The target was a DUF493 domain-containing protein from an unclassified *Desulfuromonas*, and the sequence used may represent a single domain of it. The binder was a nanobody of 123 residues, whose three variable loops (CDR1, CDR2 and CDR3) supply most of its contacts. Both chains are numbered sequentially from the first residue shown, so the nanobody numbers follow no antibody scheme.

Target sequence: MMSKGDELLDFPCDYMFKAVGPAAIDEQFQQRVIAAVRRVVDVPVDGVKLRESSGKAYLAVTVLVRLVNRDQLERIYAELRGLEGLKFLL
Starting nanobody sequence: QVQLQESGGGLVQAGGSLRLSCAASGQTSGIEGIGWFRQAPGKEREFVALIQSFFGDTYYADSVQGRFTISRDNAETTVYLQMNSLKPEDTAVYYCAALVFDRESWGVRFAYWGQGTQVTVSS

The two are predicted to dock like this:
């Protein structure tokens, strides 16, 4: 049920998108993630981090943003799902 | 603390099917996804499939795409791996794993692992 997640989030809120890509350092992937989120909401400079997973199998790009409604959440996920290099979207 | 228990492994002939189950218990609210890995003799453990907790999106290794399907029950406490069109190269110990996000480091990792279930595909 798509609505279960909606019922658990109180907007406005700070929300963290976690785009997981290949283990190799890929600044292009990071920039694609930032650009995708910025198509929907403002992304502050200090709201983005890049971290290797435990065991160095994956690279996580995390983007913390302020969302004012569920539509923004869903639009950002839609933008991120289409990214080149994406392994998982969390 | 999360506990994962696999079941459903066994011996099957090439072209056959098996369904693996992963029962999750404990404090599961922090889990970002549940997935499957496998390890064949003499090889490194490799990713097979993942189902994401919030939206239920699924992800597959190229080698199993179109043959394996990951899913979950309505209570979201059991994750399944339906394995169709099995090949001898699918022979491995299959592990269920839970993906977590660490808010302090902003990193992701597979922090909890089951004990594994053997799948053997004979030709």
């Amino acid at each position: 049920m798509m609505s279960k997640g909606d019922e658990l989030l109180d907007f406005p809120c700070d929300y963290m998108f976690k785009a997981v890509g290949p283990a190799a350092i890929d600044e292009q992937f990071q920039q694609r993630v930032i650009a995708a989120v910025r198509r929907v909401v403002d992304v502050p400079v200090d709201g983005v981090k890049l971290r290797e997973s435990s065991g160095k199998a994956y690279l996580a790009v995390t983007v913390l943003v302020r969302l004012v409604n569920r539509d923004q959440l869903e639009r950002i996920y839609a933008e991120l799902r289409g990214l080149e290099g994406l392994k998982f979207l969390l | 603390q999360v506990q994962l228990q696999e079941s459903g492994g066994g011996l099957v002939q090439a072209g056959g099917s098996l369904r693996l189950s992963c029962a999750a218990s404990g404090q599961t609210s922090g889990i970002e996804g549940i997935g499957w890995f496998r390890q064949a003799p003499g090889k490194e453990r490799e990713f097979v499939a993942l189902i994401q907790s919030f939206f239920g999106d699924t992800y597959y290794a190229d080698s199993v795409q179109g043959r394996f399907t990951i899913s979950r029950d309505n209570a979201e406490t059991t994750v399944y791996l339906q394995m169709n069109s099995l090949k001898p190269e699918d022979t491995a110990v299959y592990y269920c794993a839970a993906l977590v996000f660490d808010r302090e480091s902003w990193g992701v990792r597979f922090a909890y692992w089951g004990q594994g279930t053997q799948v053997t595909v004979s030709s």

The site on the target combined a strand surface (Tyr15, Met16, Lys18, Tyr58, Ala60, Thr62, Phe88 and Leu90) with a helix face bearing Leu73, Tyr77 and Arg81, and a loop at Ser53 and Ser54. It was therefore largely greasy, with positive charge at Lys18, Arg51 and Arg81. In the starting complex, CDR2 lay over the helix and the Phe88 strand, while CDR3 crossed the other strands. All structures and effects given here were computed by a prediction model, not measured, and may not reflect real binding. Each mutant was compared with the parent sequence, meaning the best design reached up to that point.

The first mutant carried the replacement of arginine 109 to glutamate in CDR3. Arg109 of the binder had rested against target Ser54. Carrying glutamate 109, the binder was predicted to bind better than the parent sequence, and it became the new parent. Glu109 touched Ser53 and Ser54 and hydrogen-bonded to both the side chain and the backbone of Ser54. These added polar bonds probably account for the gain.

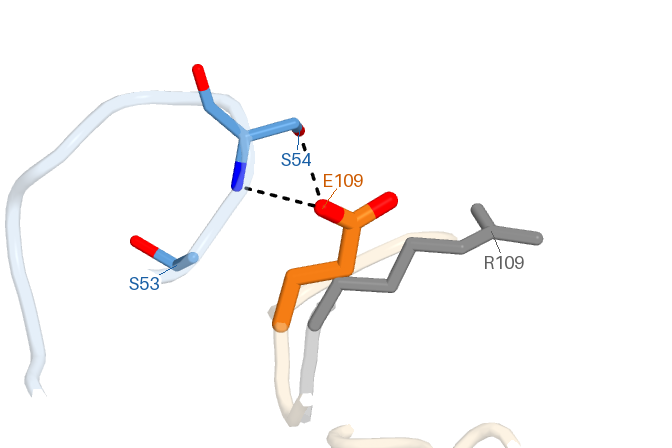
Arginine 109 to glutamate beside target Ser53 and Ser54, with the old side chain in gray, the new one in orange and target residues in blue. Only one of the repeated predictions is pictured each time, with dashes for its possible hydrogen bonds; the text goes by what most predictions agree on, which may be fewer bonds.

The next mutant combined phenylalanine 54 to leucine in CDR2 with leucine 99 to alanine in CDR3. Phe54 had contacted Gly5, Leu73 and Tyr77 of the target; Leu99 had contacted Leu90. Following both replacements, the complex was predicted to show improved binding, and the pair was carried forward. Leu54 now lay against Gly5 and Tyr15, and Ala99 made only slight contact with Leu90, which binder Leu50 now reached. Smaller side chains may have allowed a closer fit, but the two contributions could not be separated.

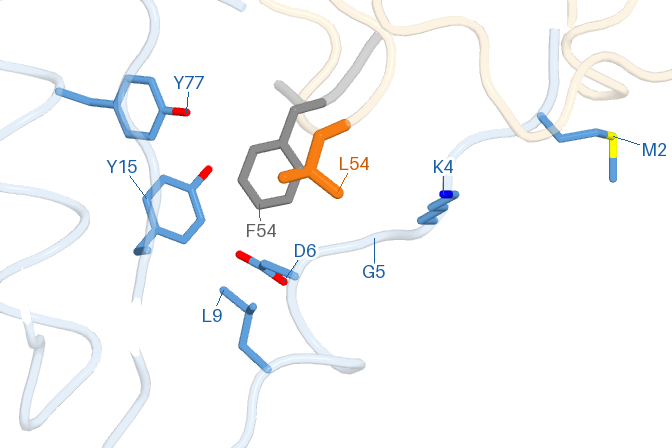
Phenylalanine 54 to leucine, near target Gly5, Tyr15 and Tyr77.

Two CDR2 replacements were then made together: leucine 50 to arginine and phenylalanine 55 to histidine. Leu50 had sat on Phe88 and Leu90, and Phe55 on Asp6, Leu73 and Tyr77. The binder with both was predicted to bind the target far less avidly than the parent sequence, which was retained. The model placed neither new side chain reliably, so no new contacts can be described. Putting a charged residue against two greasy ones is a likely part of the problem, although histidine 55 may have contributed.

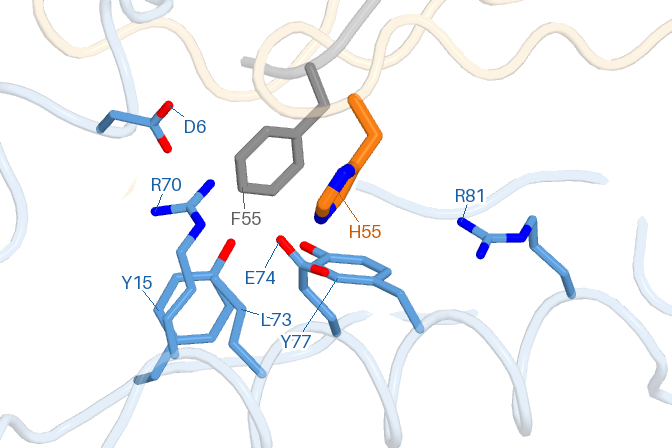
Phenylalanine 55 to histidine, near target Asp6, Leu73 and Tyr77.

In CDR3, phenylalanine 101 to valine was paired with serine 105 to asparagine. Phe101 had covered Met16, Lys18 and Thr62, while the backbone of residue 105 had bonded to Arg51. Carrying both, the binder was predicted to bind like the parent sequence, which stayed in place. Val101 kept only Lys18, and the backbone bond from position 105 persisted. The lost aromatic contact apparently cost little, perhaps because binder Leu54 and Val108 each gained a contact elsewhere.

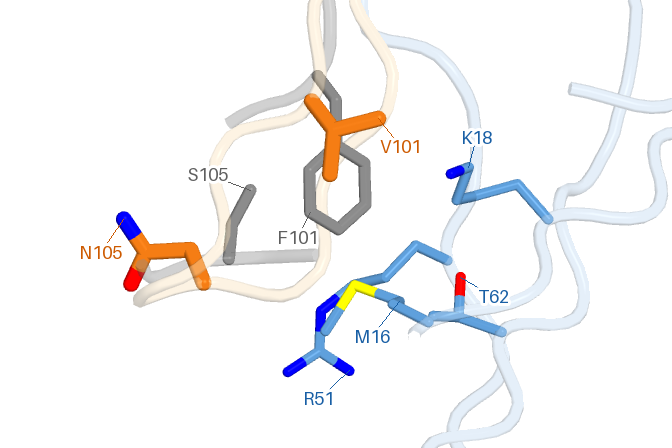
Phenylalanine 101 to valine and serine 105 to asparagine, near target Met16, Lys18, Arg51 and Thr62.

Serine 105 to asparagine was tested again, now with valine 100 to isoleucine. Val100 had no steady contact with the target, and residue 105 again bonded to Arg51 through its backbone. Following these replacements, the complex was predicted to show unchanged binding, and the parent sequence stood. Ile100 also found no steady contact, and the backbone bond survived. Both changes were conservative and left the recorded contacts alone, which fits the result.

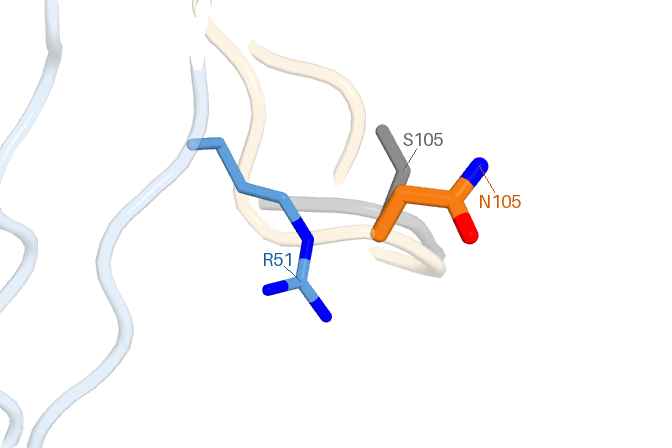
Serine 105 to asparagine, beside target Arg51.

Phenylalanine 110 to tyrosine, at the end of CDR3, was made alone. Phe110 had packed against Tyr58 and Phe88. The binder with tyrosine 110 was predicted to bind the target far less avidly than the parent sequence, so the replacement was dropped. Tyr110 kept only a slight contact with Phe88, and neighboring Val108 lost its contacts with Tyr58. The added hydroxyl was probably poorly suited to this greasy spot.

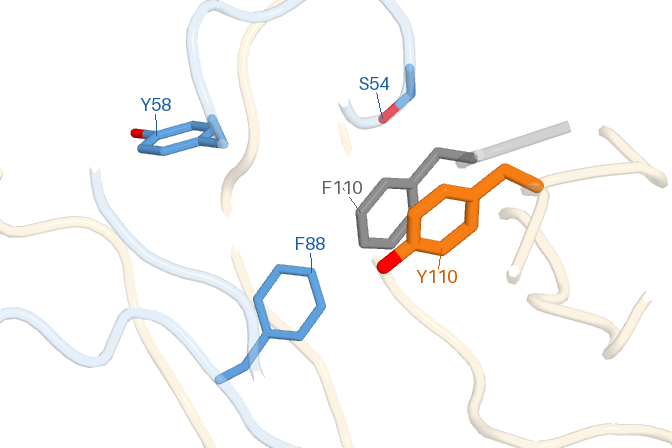
Phenylalanine 110 to tyrosine, near target Tyr58 and Phe88.

Leucine 50 to alanine followed, also alone. Leu50 had filled the space over Phe88 and Leu90. Carrying alanine 50, the binder was predicted to bind far worse than the parent sequence, which was kept. Ala50 made no steady contact, the nanobody shifted on the target, and Glu32 lost its contact with Leu90. Alanine was probably too small to replace the greasy surface that leucine had provided.

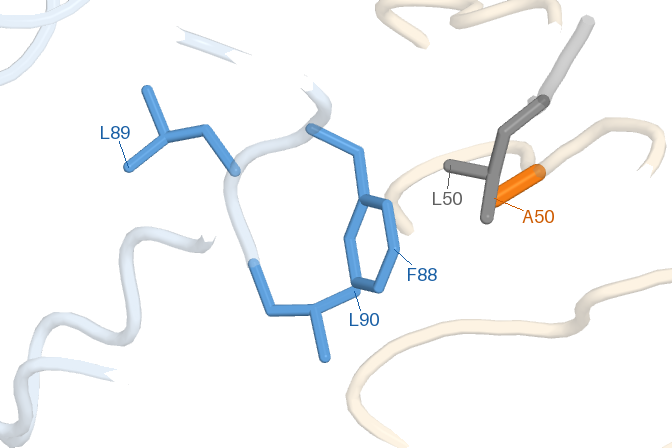
Leucine 50 to alanine, near target Phe88 and Leu90.

Glutamine 52 to tyrosine in CDR2 was combined with serine 105 to glutamine in CDR3. Gln52 had lain against Leu90, and residue 105 had its backbone bond to Arg51. Following both replacements, the complex was predicted to show severely impaired binding, and the parent sequence was retained. Yet Tyr52 kept Leu90 and gained hydrogen bonds to Tyr15 and Tyr77, and Gln105 kept the backbone bond. The contacts do not explain the loss.

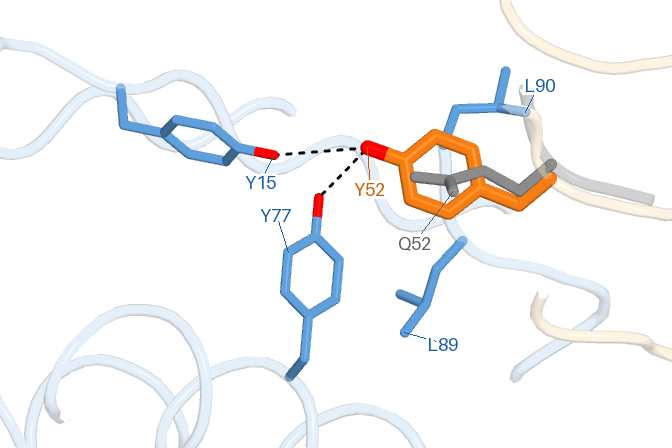
Glutamine 52 to tyrosine, near target Tyr15, Tyr77 and Leu90.

Valine 108 to methionine was tested singly in CDR3. Val108 had touched Tyr58, Ala60 and Leu90, and its backbone had bonded to Tyr58. The binder with methionine 108 was predicted to bind the target less avidly than the parent sequence, which remained. Met108 turned to Val20, Phe88 and Leu90, giving up Ala60 and both interactions with Tyr58. The longer side chain probably fitted the space less well than compact valine.

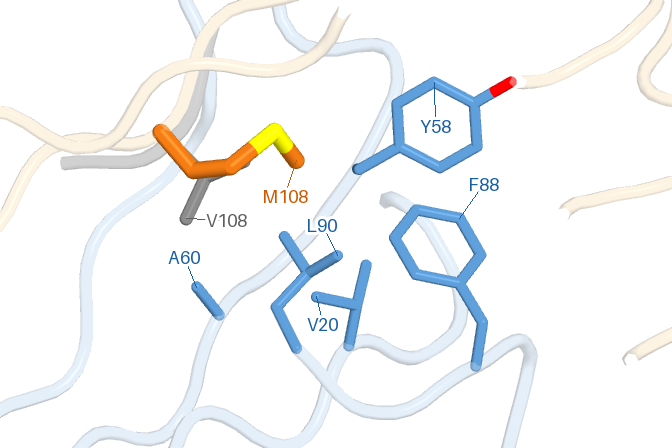
Valine 108 to methionine, near target Val20, Tyr58, Ala60, Phe88 and Leu90.

Phenylalanine 55 to tyrosine in CDR2 was joined by arginine 103 to serine in CDR3. Phe55 had spanned Asp6, Leu73 and Tyr77; Arg103 had only grazed Met16. Carrying both, the binder was predicted to bind worse than the parent sequence, and neither replacement was kept. Tyr55 retained Tyr77 alone, and Ser103 had no steady contact. The more polar tyrosine may have suited the greasy contact with Leu73 less well, though the pair leaves this unproven.

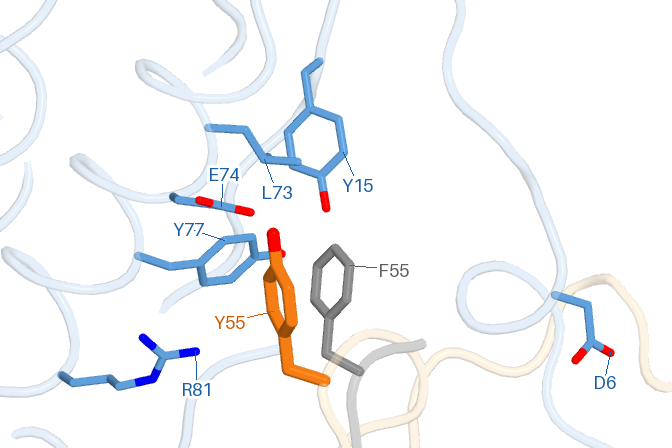
Phenylalanine 55 to tyrosine, near target Asp6, Leu73 and Tyr77.

The next CDR3 pair was serine 105 to phenylalanine and glycine 107 to glutamate. Residue 105 had bonded to Arg51 through its backbone, and Gly107 had made slight contact with the same arginine. Following these replacements, the complex was predicted to show impaired binding, and the parent sequence stood. Glu107 formed a salt bridge with Arg51, but Phe105 only brushed Lys49, and Val108 lost its contacts with Tyr58. The new charge pair evidently did not offset whatever the two changes cost together.

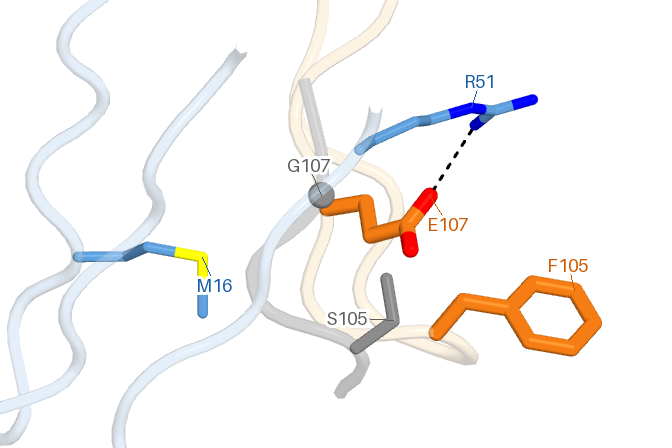
Serine 105 to phenylalanine and glycine 107 to glutamate, near target Met16 and Arg51, with the old binder laid onto the new pose.

Phenylalanine 55 to histidine returned in CDR2, this time with tyrosine 59 to tryptophan. Phe55 had its contacts with Asp6, Leu73 and Tyr77; Tyr59 had touched Phe88 and Leu89 and hydrogen-bonded to Arg81. The binder with both was predicted to bind the target less avidly than the parent sequence, which was kept. His55 exchanged its packing for hydrogen bonds to Ser3 and Asp6, while Trp59 still covered Phe88 and Leu89. Loss of the greasy contact at position 55 is a plausible cause, but the pair was not separated.

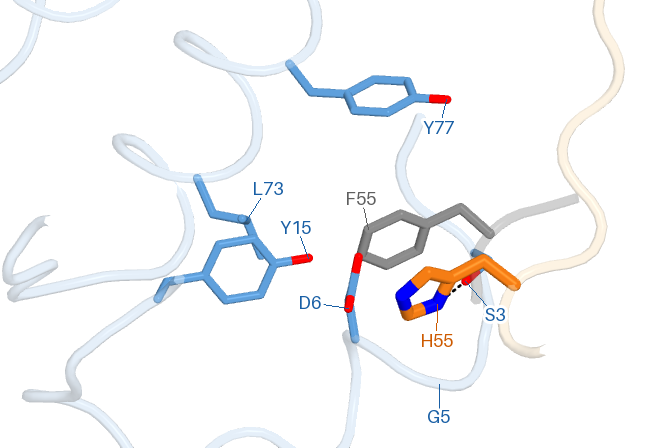
Phenylalanine 55 to histidine, near target Ser3, Asp6, Leu73 and Tyr77.

Glutamate 32 to isoleucine was made alone in CDR1. Glu32 had formed a salt bridge with Lys18 and touched Leu90. Carrying isoleucine 32, the binder was predicted to bind like the parent sequence, which was not replaced. Ile32 made only slight contact with Lys18 and Leu90, while Ala99 and Phe55 each gained a contact. The salt bridge therefore seemed to contribute little overall, or its loss was balanced elsewhere.

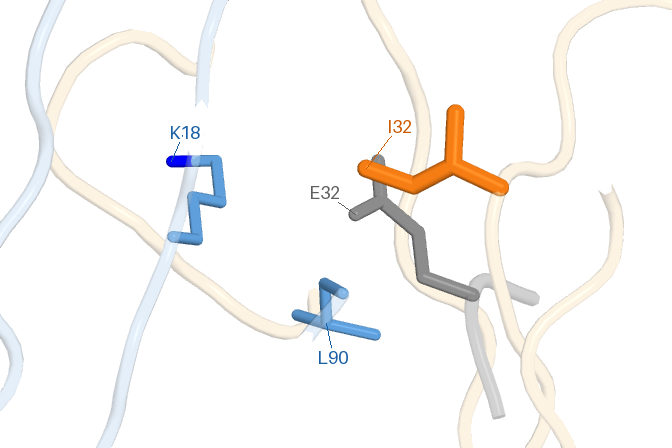
Glutamate 32 to isoleucine, near target Lys18 and Leu90.

Phenylalanine 101 to aspartate was combined with glycine 107 to glutamate, both in CDR3. Phe101 had covered Met16, Lys18 and Thr62, and Gly107 had barely met Arg51. Following both replacements, the complex was predicted to show unchanged binding, and the parent sequence stayed. Asp101 formed a salt bridge with Lys18, and Glu107 one with Arg51, while Val108 lost Tyr58. The new charge pairs probably balanced the packing that was lost.

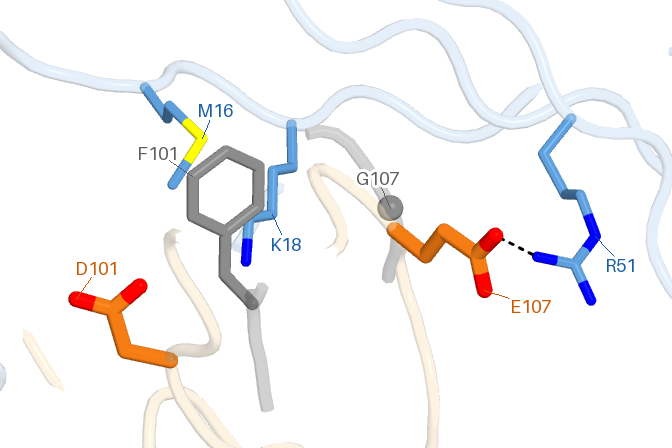
Phenylalanine 101 to aspartate and glycine 107 to glutamate, near target Met16, Lys18 and Arg51, with the old binder laid onto the new pose.

Glutamate 109 to arginine restored the starting residue at that position. Glu109 had touched Ser53 and Ser54 and hydrogen-bonded to Ser54. The binder with arginine 109 was predicted to bind the target less avidly than the parent sequence, so glutamate was kept. Arg109 made no steady contact, and loss of the serine bonds is the likely reason.

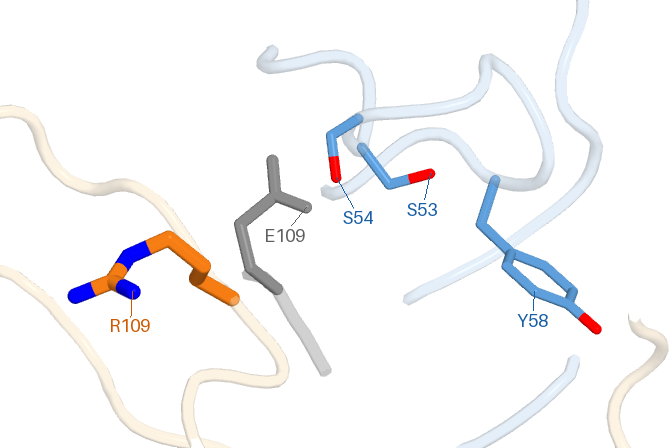
Glutamate 109 to arginine, near target Ser53 and Ser54.

Aspartate 57 to tyrosine in CDR2 was paired with arginine 103 to isoleucine in CDR3. Asp57 had formed a salt bridge with Arg81, and Arg103 had only grazed Met16. Carrying both, the binder was predicted to bind better than the parent sequence, and the pair was carried forward. Tyr57 lay against Tyr77, and Ile103 packed on Met16. Additional greasy contact probably outweighed the lost salt bridge, though neither replacement can be credited alone.

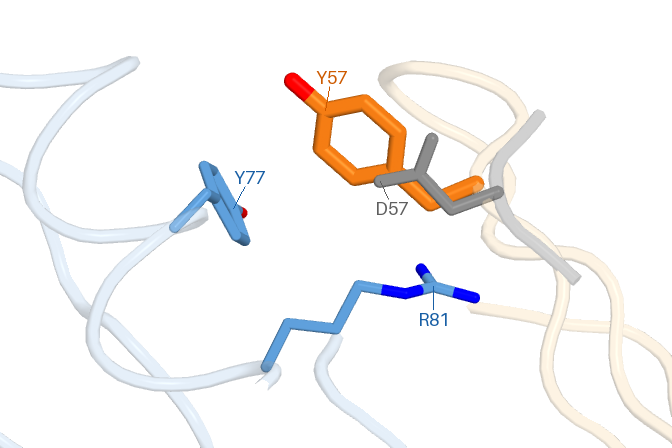
Aspartate 57 to tyrosine, near target Tyr77 and Arg81.

Finally, glycine 33 to arginine was tested in CDR1. Gly33 had made only slight contact with Leu90. Following this replacement, the complex was predicted to show severely impaired binding, and the parent sequence was retained. Arg33 hydrogen-bonded to Tyr15 and Tyr77, but the nanobody shifted and Glu32 lost both Lys18 and Leu90. A large, charged side chain in place of glycine probably disturbed the fit.

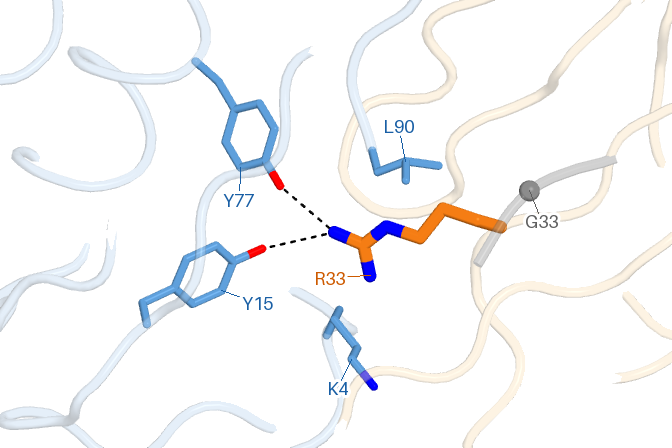
Glycine 33 to arginine, near target Tyr15, Tyr77 and Leu90.

The best design was therefore the parent sequence of that last mutant, with leucine 54, tyrosine 57, alanine 99, isoleucine 103 and glutamate 109. It was predicted to bind far better than the starting nanobody.

Final nanobody sequence: QVQLQESGGGLVQAGGSLRLSCAASGQTSGIEGIGWFRQAPGKEREFVALIQSLFGYTYYADSVQGRFTISRDNAETTVYLQMNSLKPEDTAVYYCAAAVFDIESWGVEFAYWGQGTQVTVSS

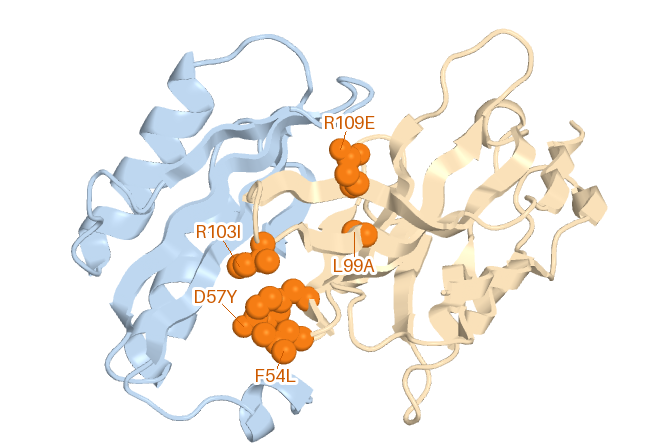
The whole final complex, with the target in pale blue, the binder in pale orange and the side chains that differ from the start as orange spheres.

Overall, the predictions favored a binder that covered the target's greasy strand and helix with well-fitted, uncharged side chains. Leucine at position 50, over Phe88 and Leu90, and phenylalanine at position 110, over Tyr58 and Phe88, had the clearest support, since single replacements there were costly. Compact valine was preferred to methionine at position 108. Phenylalanine at position 55, facing Leu73 and Tyr77, was also favored, although its replacements were always tested in company. Glutamate at position 109 suited Ser53 and Ser54 better than arginine in both directions tested. Leucine 54 with alanine 99, and tyrosine 57 with isoleucine 103, were supported only as pairs. Trp106 made broad contacts across the strands but was never varied, so its importance remains an inference.

Other positions were more forgiving: residue 32 tolerated loss of its salt bridge, and residue 101 accepted valine or aspartate alongside a second change. Asparagine was tolerated at position 105, where the backbone made the contact. The predictions advised against arginine at position 33 and against shrinking leucine 50. They also cautioned against judging a replacement by its new bonds alone, since tyrosine 52 and arginine 33 both gained hydrogen bonds in mutants predicted to bind far worse.